# Fitting a helical minibinder to a cupredoxin-like domain

The surface this binder covers is a patch of β-strands, with valine and aromatic side chains across its face, a glutamate to one side, and a loop carrying proline, lysine and arginine at the rim. It belongs to a cupredoxin-like domain-containing protein from Alicyclobacillus.

Target sequence: MFQRQARTWPRLAAAAAAVWLGAAMAPQAAAHAATVSYRVVTNEITAKQADGSEKQVYRFDPAVYVATEGDDVELHLFGLKGHDHPFVLEGYNLKGVVHRNEETVLRFQADKPGFFRLLCTAHADAAHEGPMEAYLVVVPKRG

Starting minibinder, 74 residues: MKELAEQFLELVEEVDGDAPPEAVIAFLSFLFPEEEVAKFAVEYRRLMSEGTPESKKEAKNYLINFLREYLERQ

Structure prediction before any mutation:
Amino acid sequence: MFQRQARTWPRLAAAAAAVWLGAAMAPQAAAHAATVSYRVVTNEITAKQADGSEKQVYRFDPAVYVATEGDDVELHLFGLKGHDHPFVLEGYNLKGVVHRNEETVLRFQADKPGFFRLLCTAHADAAHEGPMEAYLVVVPKRG
Amino acid sequence: MKELAEQFLELVEEVDGDAPPEAVIAFLSFLFPEEEVAKFAVEYRRLMSEGTPESKKEAKNYLINFLREYLERQ
């Protein structure tokens, strides 16, 4: 059993290496068009205040998305809690609205490294049941 | 995982402004065991919350050293 697997591995690795060698020109950047995808919900947390009252705080869950420079990114944003969540992805200047019980898909290429805030503009700070934020972290490509 | 930590270190060193504390901690939680991140986060948040240029520089150096020590063990 191990001998068959070991022989298969070297041949598959050699084929992968051949494809790598063939990608020395501009199509190598296109061949690196990996897609990273995140499923995100709008969530609501009840926070108890010092006076015993309750306050709702909205958030994106998960709150961090990691990509490498050059990746295609898909954020599948589902409206689980709240009504409409108008949003902006700062730095990429992408905007939209997550409607209640609907999915909004944000598709873009991560073409610059950095930290980029996804913010619901209806819940931008503590006075407005927020800040409802998440972060896209784009790490630089190697090489 | 080693490669991603190296890429993140490069990002942290190149960024002109402050990396958002929540983004840093969430990224580290992606790569590191929860206990290590929790210990790191206590001191990192303390330094960032002081808000002076000096404490923010110290926080950045603390992060850089955390990543470099990890990379030395790899």

Every structure and every effect on binding described here is a computed prediction, not a laboratory measurement.

At the start, the binder's first helix lies across target F115, V137 and V139 and reaches P140 and R142 at the rim. Its connecting loop and second helix cover target F115, Y135, V137, V64 and V66. Each new design is made from the best design so far and compared with it.

## The patch around target F115

Design 1. Binder E10 rests on target P140, L11 on target P113, G114 and F115, and the loop's P20 on target F115 and Y135. Does predicted binding go up, go down or stay flat with E10R, L11A and P20V?

Result: Down, by a lot. The binder no longer has a reliable placement. Alanine lacks leucine's reach and valine lacks proline's rigid ring, so both may loosen the grip on target F115, but the edits cannot be judged separately.

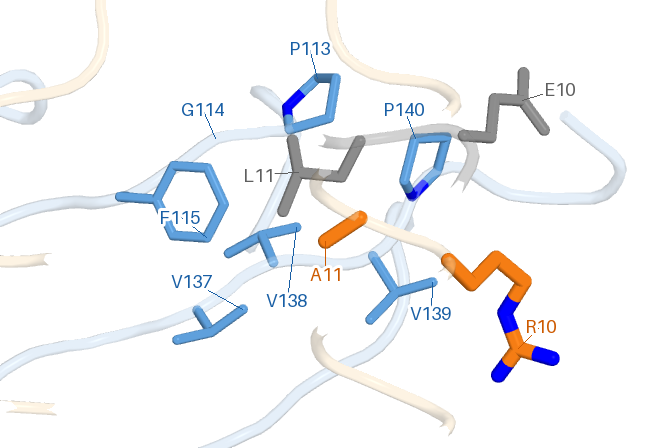
L11A and E10R near target P113, F115 and P140, with old side chains in gray, new ones in orange and target residues in blue. In every panel, a dashed line is a polar contact in that particular model; only those that persist from model to model count as bonds in the text.

Design 2. Binder F8 lies against target F115, V137 and V139, L11 covers target P113 to F115, and A23, in the second helix, meets target F115 and Y135. Are F8M, L11E and A23M good or bad for modelled binding?

Result: Very bad. Again no dependable complex emerges. Burying a glutamate against nonpolar groups is a likely cost, though either methionine may also fit poorly.

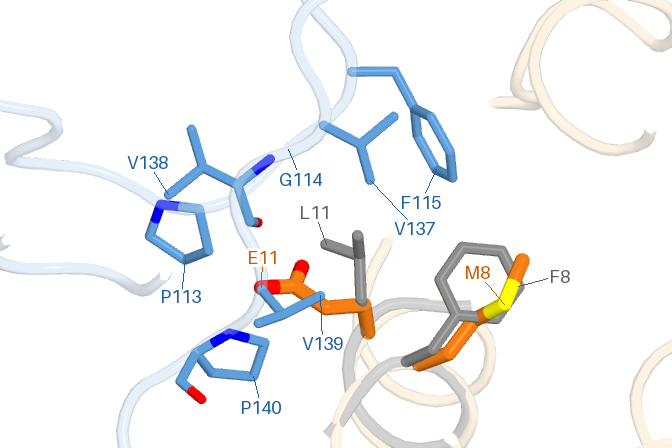
L11E and F8M, with the variant overlaid on the earlier pose, near target P113, F115, V137 and V139.

## The flanks, at target V64 and R142

Design 3. Binder E14, late in the first helix, has no steady partner, while F30 in the second helix leans on target V66. Would you expect better or worse binding after E14R and F30R?

Result: Better, in the prediction, and both edits carry forward. R30 forms a hydrogen bond to the backbone of target V64, R14 grazes target P113 and P140, and binder E6 gains a backbone hydrogen bond with target R142. Arginine's long stem and polar tip may suit the surface near target V64, although the two edits share the credit.

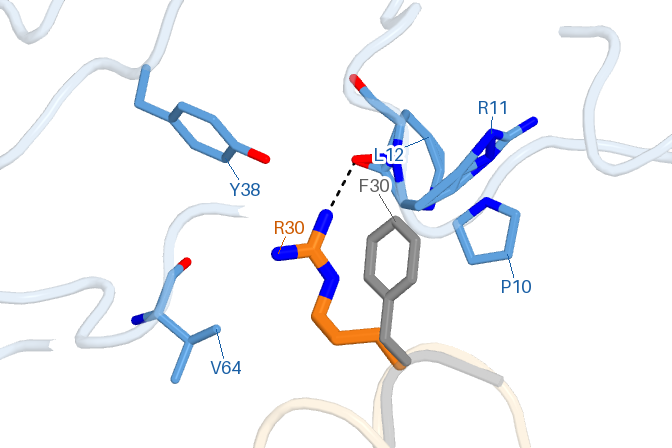
F30R, with the old binder overlaid on the new pose, among target residues including Y38 and V64.

Design 4. Binder E3, early in the first helix, now only brushes target R142. Up, down or flat: what does E3L do to computed binding?

Result: Flat, and the edit is not kept. Leucine settles against target R142, but a nonpolar contact with a flexible residue at the rim probably adds little.

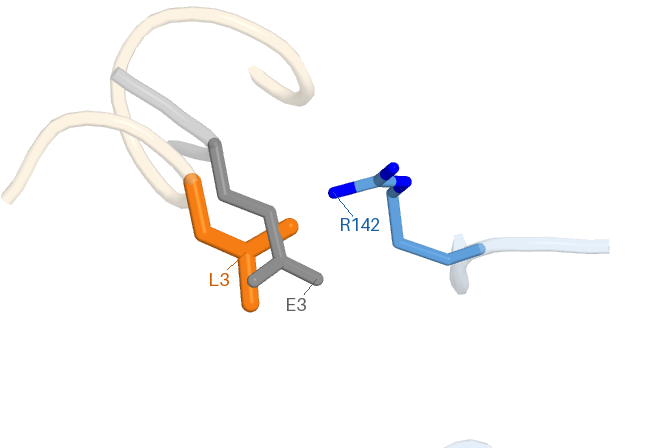
E3L beside target R142.

Design 5. Within the first helix, binder E10 touches target P140 and now forms a salt bridge with target R142. Is E10P good or bad for predicted binding?

Result: Bad. The proline makes no steady contact and the binder shifts. Its L4 and Q7 leave target V139 and E6 loses its hydrogen bond, while L11, A19 and A23 pick up new contacts. Proline removes the charge and cannot donate a helical hydrogen bond, so it plausibly disturbs the helix as well as the salt bridge.

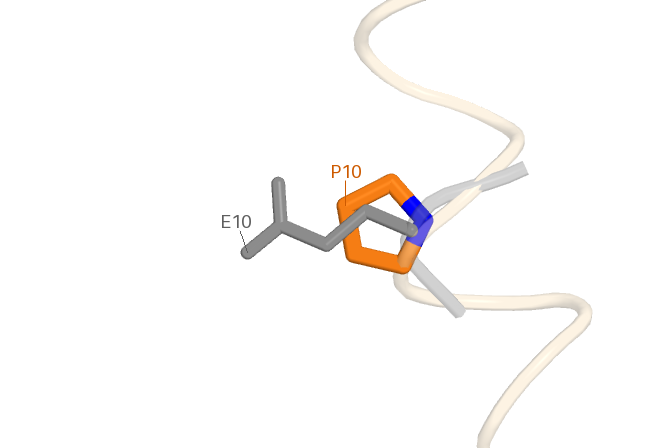
E10P, with the old binder overlaid on the new pose and no target residue near enough to draw.

## The strand face, from target V139 to E133

Design 6. Binder E3 skims target R142, F8 spans target F115, V137 and V139, and E22 in the second helix sits near the like charge of target E133. Should binding be better or worse with E3Q, F8M and E22D?

Result: Worse, as modelled. Q3 still skims the arginine, and D22 still faces a negative charge. M8 keeps only target F115, which binder V15 no longer touches. The likeliest cost is the loss of the broad ring that reached both valines.

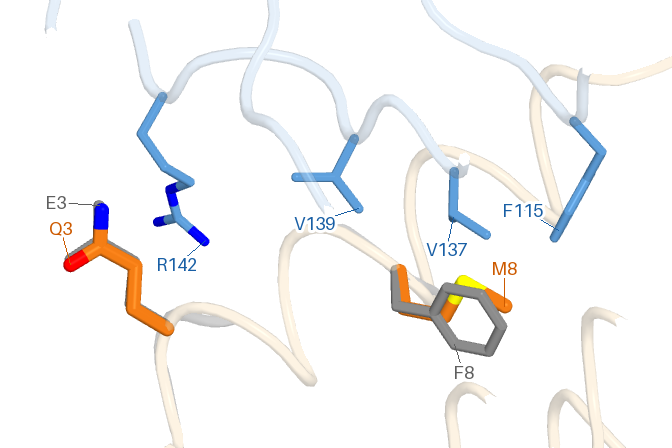
F8M and E3Q with target F115, V137, V139 and R142.

Design 7. Binder P20 nestles against target F115 and Y135, and F27 in the second helix covers target V66 and V137. Do P20K and F27Y send predicted binding up or down, or leave it flat?

Result: Sharply down. K20 makes a salt bridge with target E133 and keeps Y135 but gives up F115. Y27 touches target V66 and V139, and neither it nor binder F8 reaches target V137. The new charge pair apparently cannot make up for the disturbed nonpolar packing.

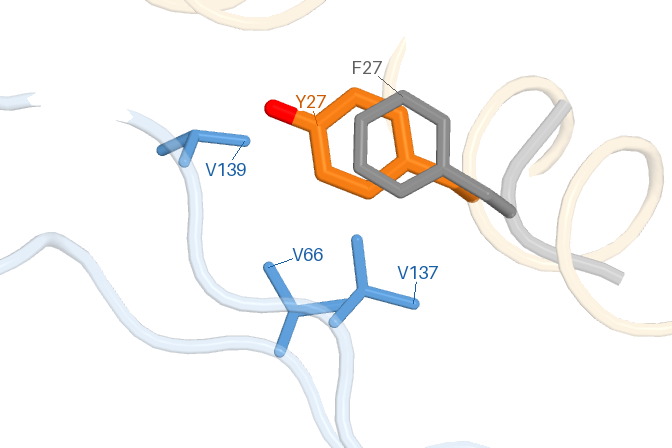
F27Y against target V66, V137 and V139.

Design 8. In the binder's loop, V15 touches target F115 and D16 has no steady partner, while binder E22 remains near target E133. Good or bad for computed binding: V15F, D16K and E22I?

Result: Good, and all three join the best design so far. F15 covers target G114 as well as F115, I22 lies on target Y135, and K16 stays free. Target R142 trades its salt bridge with binder E10 for one with E6, loses the backbone hydrogen bond and sits closer against binder E3. Wider nonpolar coverage and relief of charge repulsion may both help, but neither is tested alone.

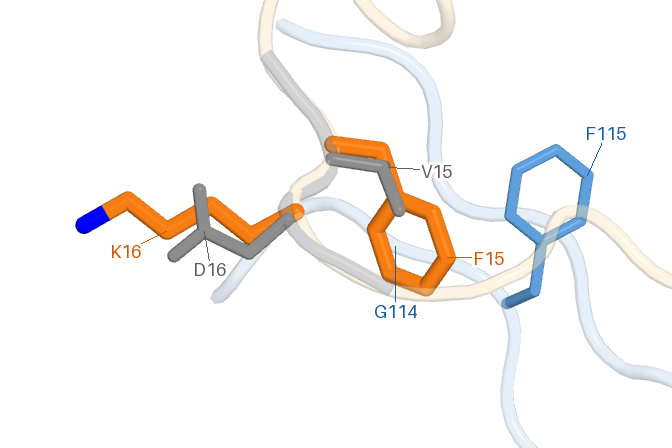
V15F and D16K with target G114 and F115.

## The aromatic pair, target F115 and Y135

Design 9. Binder E3 now forms a salt bridge with target R142, E10 rests on target P140, and the small A23 sits against target F115 and Y135. Is the binder expected to do better or worse after E3D, E10H and A23W?

Result: Much worse, with no trustworthy pose predicted. Tryptophan probably cannot fit where a methyl group already meets both rings, though the rim edits may contribute.

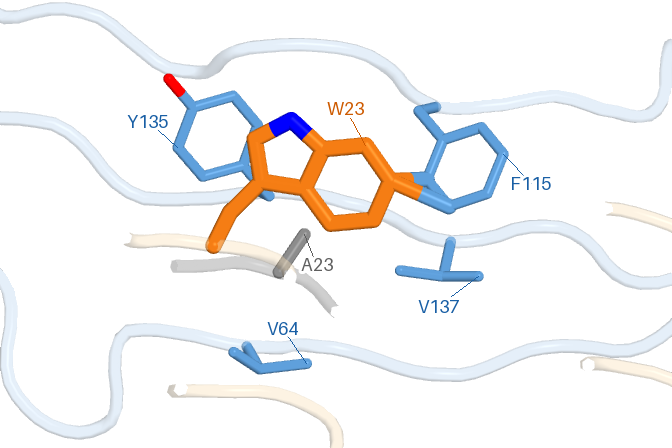
A23W among target V64, F115, Y135 and V137.

Design 10. Binder L11 contacts target P113, G114, F115 and V139, and I22 contacts target Y135. L11I and I22L each swap one isomer for the other. Is modelled binding up, down or flat?

Result: Far down. I11 keeps target F115 and V139 and adds P140, but loses P113 and G114. L22 touches target E133 and Y135, and binder V24 comes away from target F115. Since size is unchanged, the position of the side-chain branch seems to matter at one or both sites.

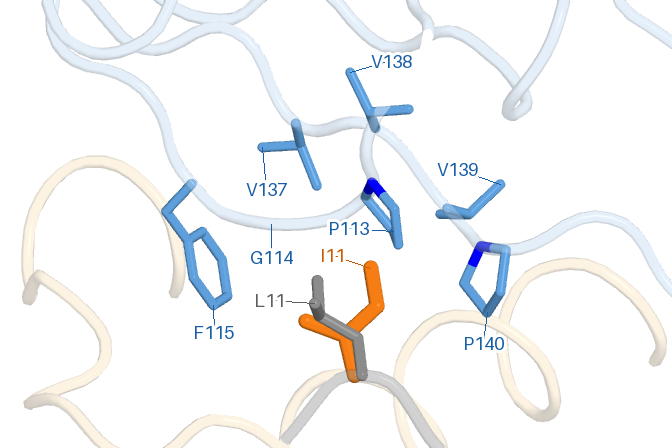
L11I with target P113, G114, F115, V139 and P140.

Design 11. Binder A19, in the loop, touches target F115, and A23 touches both target rings. Are A19G and A23Q good or bad for predicted binding?

Result: Bad, by a wide margin. G19 has no steady contact, and Q23 forms a hydrogen bond with target E133, keeping Y135 but losing F115. Binder P21 and V24 gain contacts while P20, A26 and R30 lose some. A longer side chain may displace the second helix, and glycine may slacken the loop.

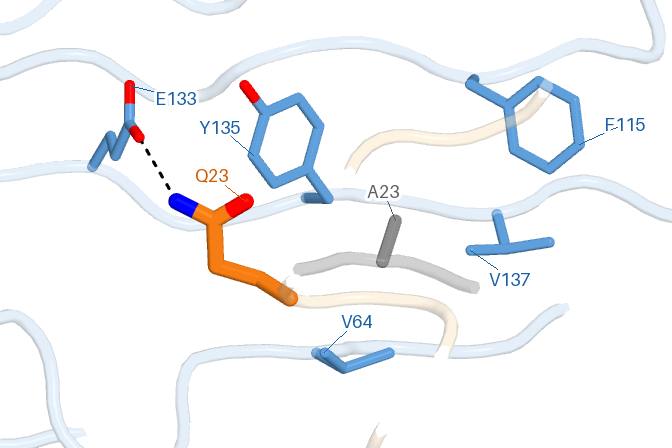
A23Q with target V64, F115, E133, Y135 and V137.

## The margins of the two helices

Design 12. Binder L31, in the second helix, has no lasting contact with the target. Would modelled binding be better or worse after L31I?

Result: Neither, it should be similar, and L31 stays. I31 also remains off the target, which probably explains the tolerance. The salt bridge from binder E6 and the contact of binder F8 with target V137 drop out at no evident cost.

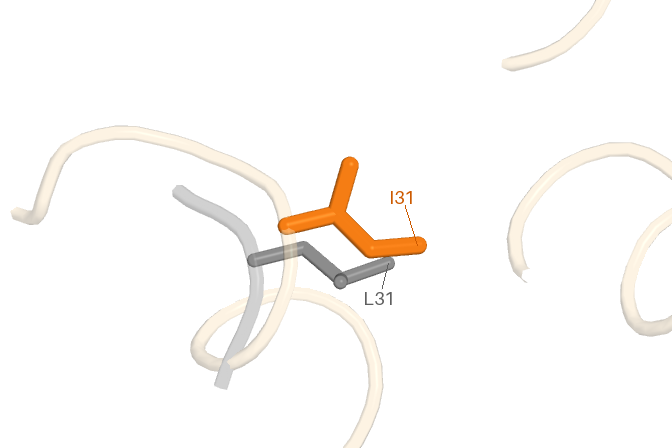
L31I, with no target residue near enough to draw.

Design 13. Binder A26, also in the second helix, sets its methyl group against target V64. Up, down or flat: where does A26G take predicted binding?

Result: Up, and the edit is kept. G26 only grazes target V64, so the contacts do not explain the gain. Glycine usually destabilizes a helix, but here removing the methyl might ease a tight fit.

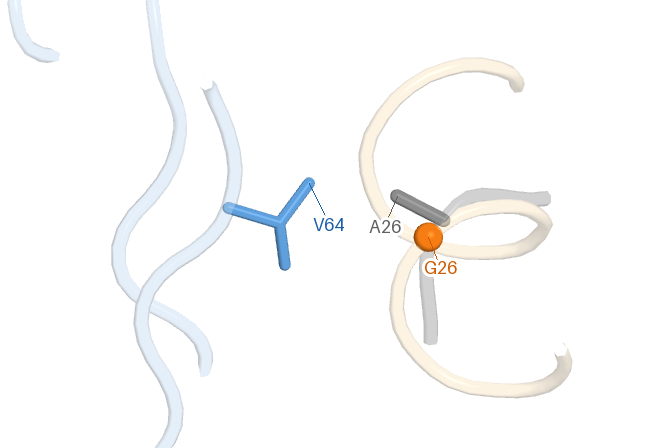
A26G beside target V64.

Design 14. In the first helix, binder E6 holds a salt bridge with target R142. Is E6N good or bad for computed binding?

Result: Neither good nor bad, and E6 stays. N6 makes only glancing contact with the arginine. This salt bridge seems to be worth little, perhaps because water competes for charges at the rim.

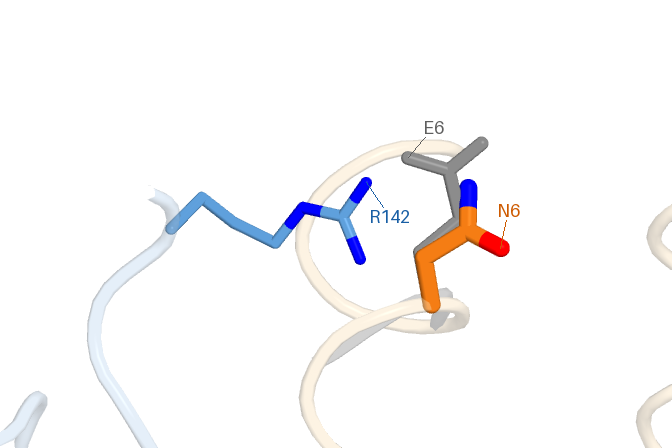
E6N beside target R142.

## Across the sheet, from target V66 to F115

Design 15. Binder F8 covers target F115, V137 and V139, and P20 meets target F115 and Y135. Binder R30 now lies on target V66 and forms a hydrogen bond with target Y38. Do you expect better or worse binding from F8V, P20N and R30Y?

Result: Far worse, by prediction. V8 scarcely reaches target V139. N20 forms a hydrogen bond with target Y135 but leaves F115, and Y30 lies on target V64 and V66 without the bond to Y38. Binder F27 also loses target V137 and V139, which suggests that the nonpolar center has opened up.

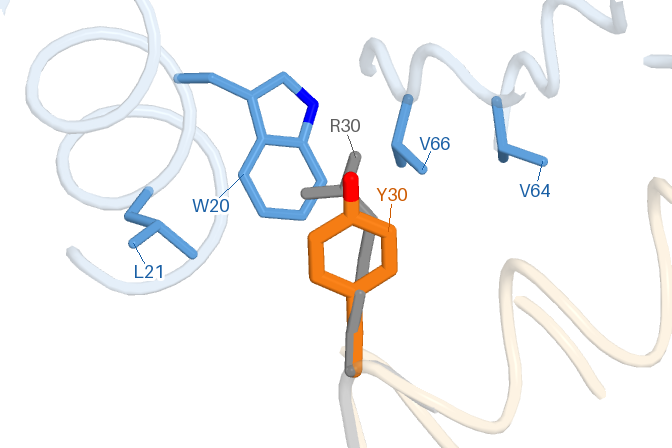
R30Y, with the old binder overlaid on the new pose, near target W20, L21, V64 and V66.

Design 16. Binder E3 pairs with target R142, L11 lies among target P113, G114, F115 and V139, and A23 meets target F115 and Y135. Is predicted binding up, down or flat with E3Q, L11F and A23D?

Result: Steeply down. The binder takes a different pose, with F11 on target V64, F115 and Y135 and no steady contact for Q3 or D23. Extra bulk at position 11 and a charge at position 23 could each make the earlier fit unfavorable.

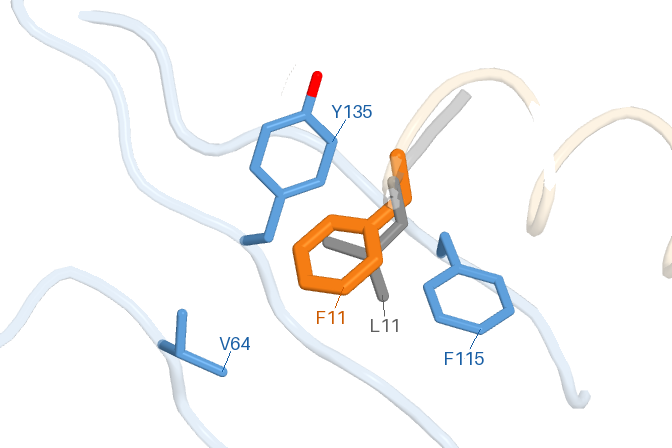
L11F, with the old binder overlaid on the new pose, near target V64, F115 and Y135.

## The whole interface

The best overall is design 13, which carries E14R, V15F, D16K, E22I, A26G and F30R. It is predicted to bind far better than the start, and its interface is modelled with confidence.

Final sequence: MKELAEQFLELVERFKGDAPPIAVIGFLSRLFPEEEVAKFAVEYRRLMSEGTPESKKEAKNYLINFLREYLERQ

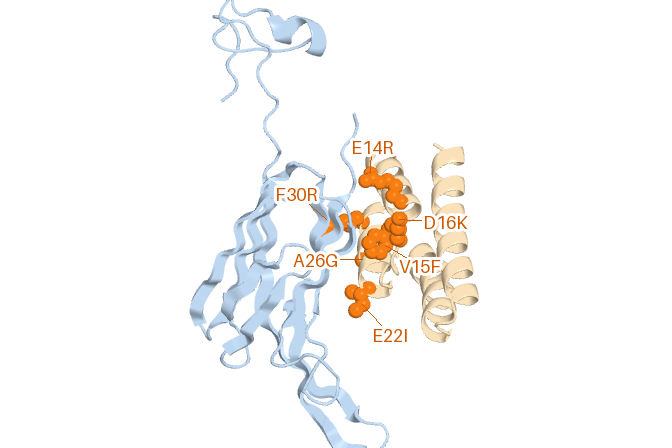
The final complex, with the target in pale blue, the binder in pale orange and side chains that differ from the start as orange spheres.

The predictions favor a closely fitted nonpolar cover over target F115, Y135, V137 and V139. On the binder, that means phenylalanine at 8 and 27, leucine at 11, proline at 20 and a small alanine at 23. Every design that changes one of these fares worse, though always with other edits alongside.

Around that center, the favored combination has an aromatic ring at binder position 15, isoleucine in place of an acid at 22, and arginine at 30 to supply both packing and a hydrogen bond. Glycine at 26 is the only gain traced to a single edit. Binder positions 3, 6 and 31 tolerate the single substitutions tried.

The predictions argue against proline within the first helix, against bulk or charge at binder positions 11 and 23, and against giving up contact with target F115 in exchange for a new hydrogen bond or salt bridge.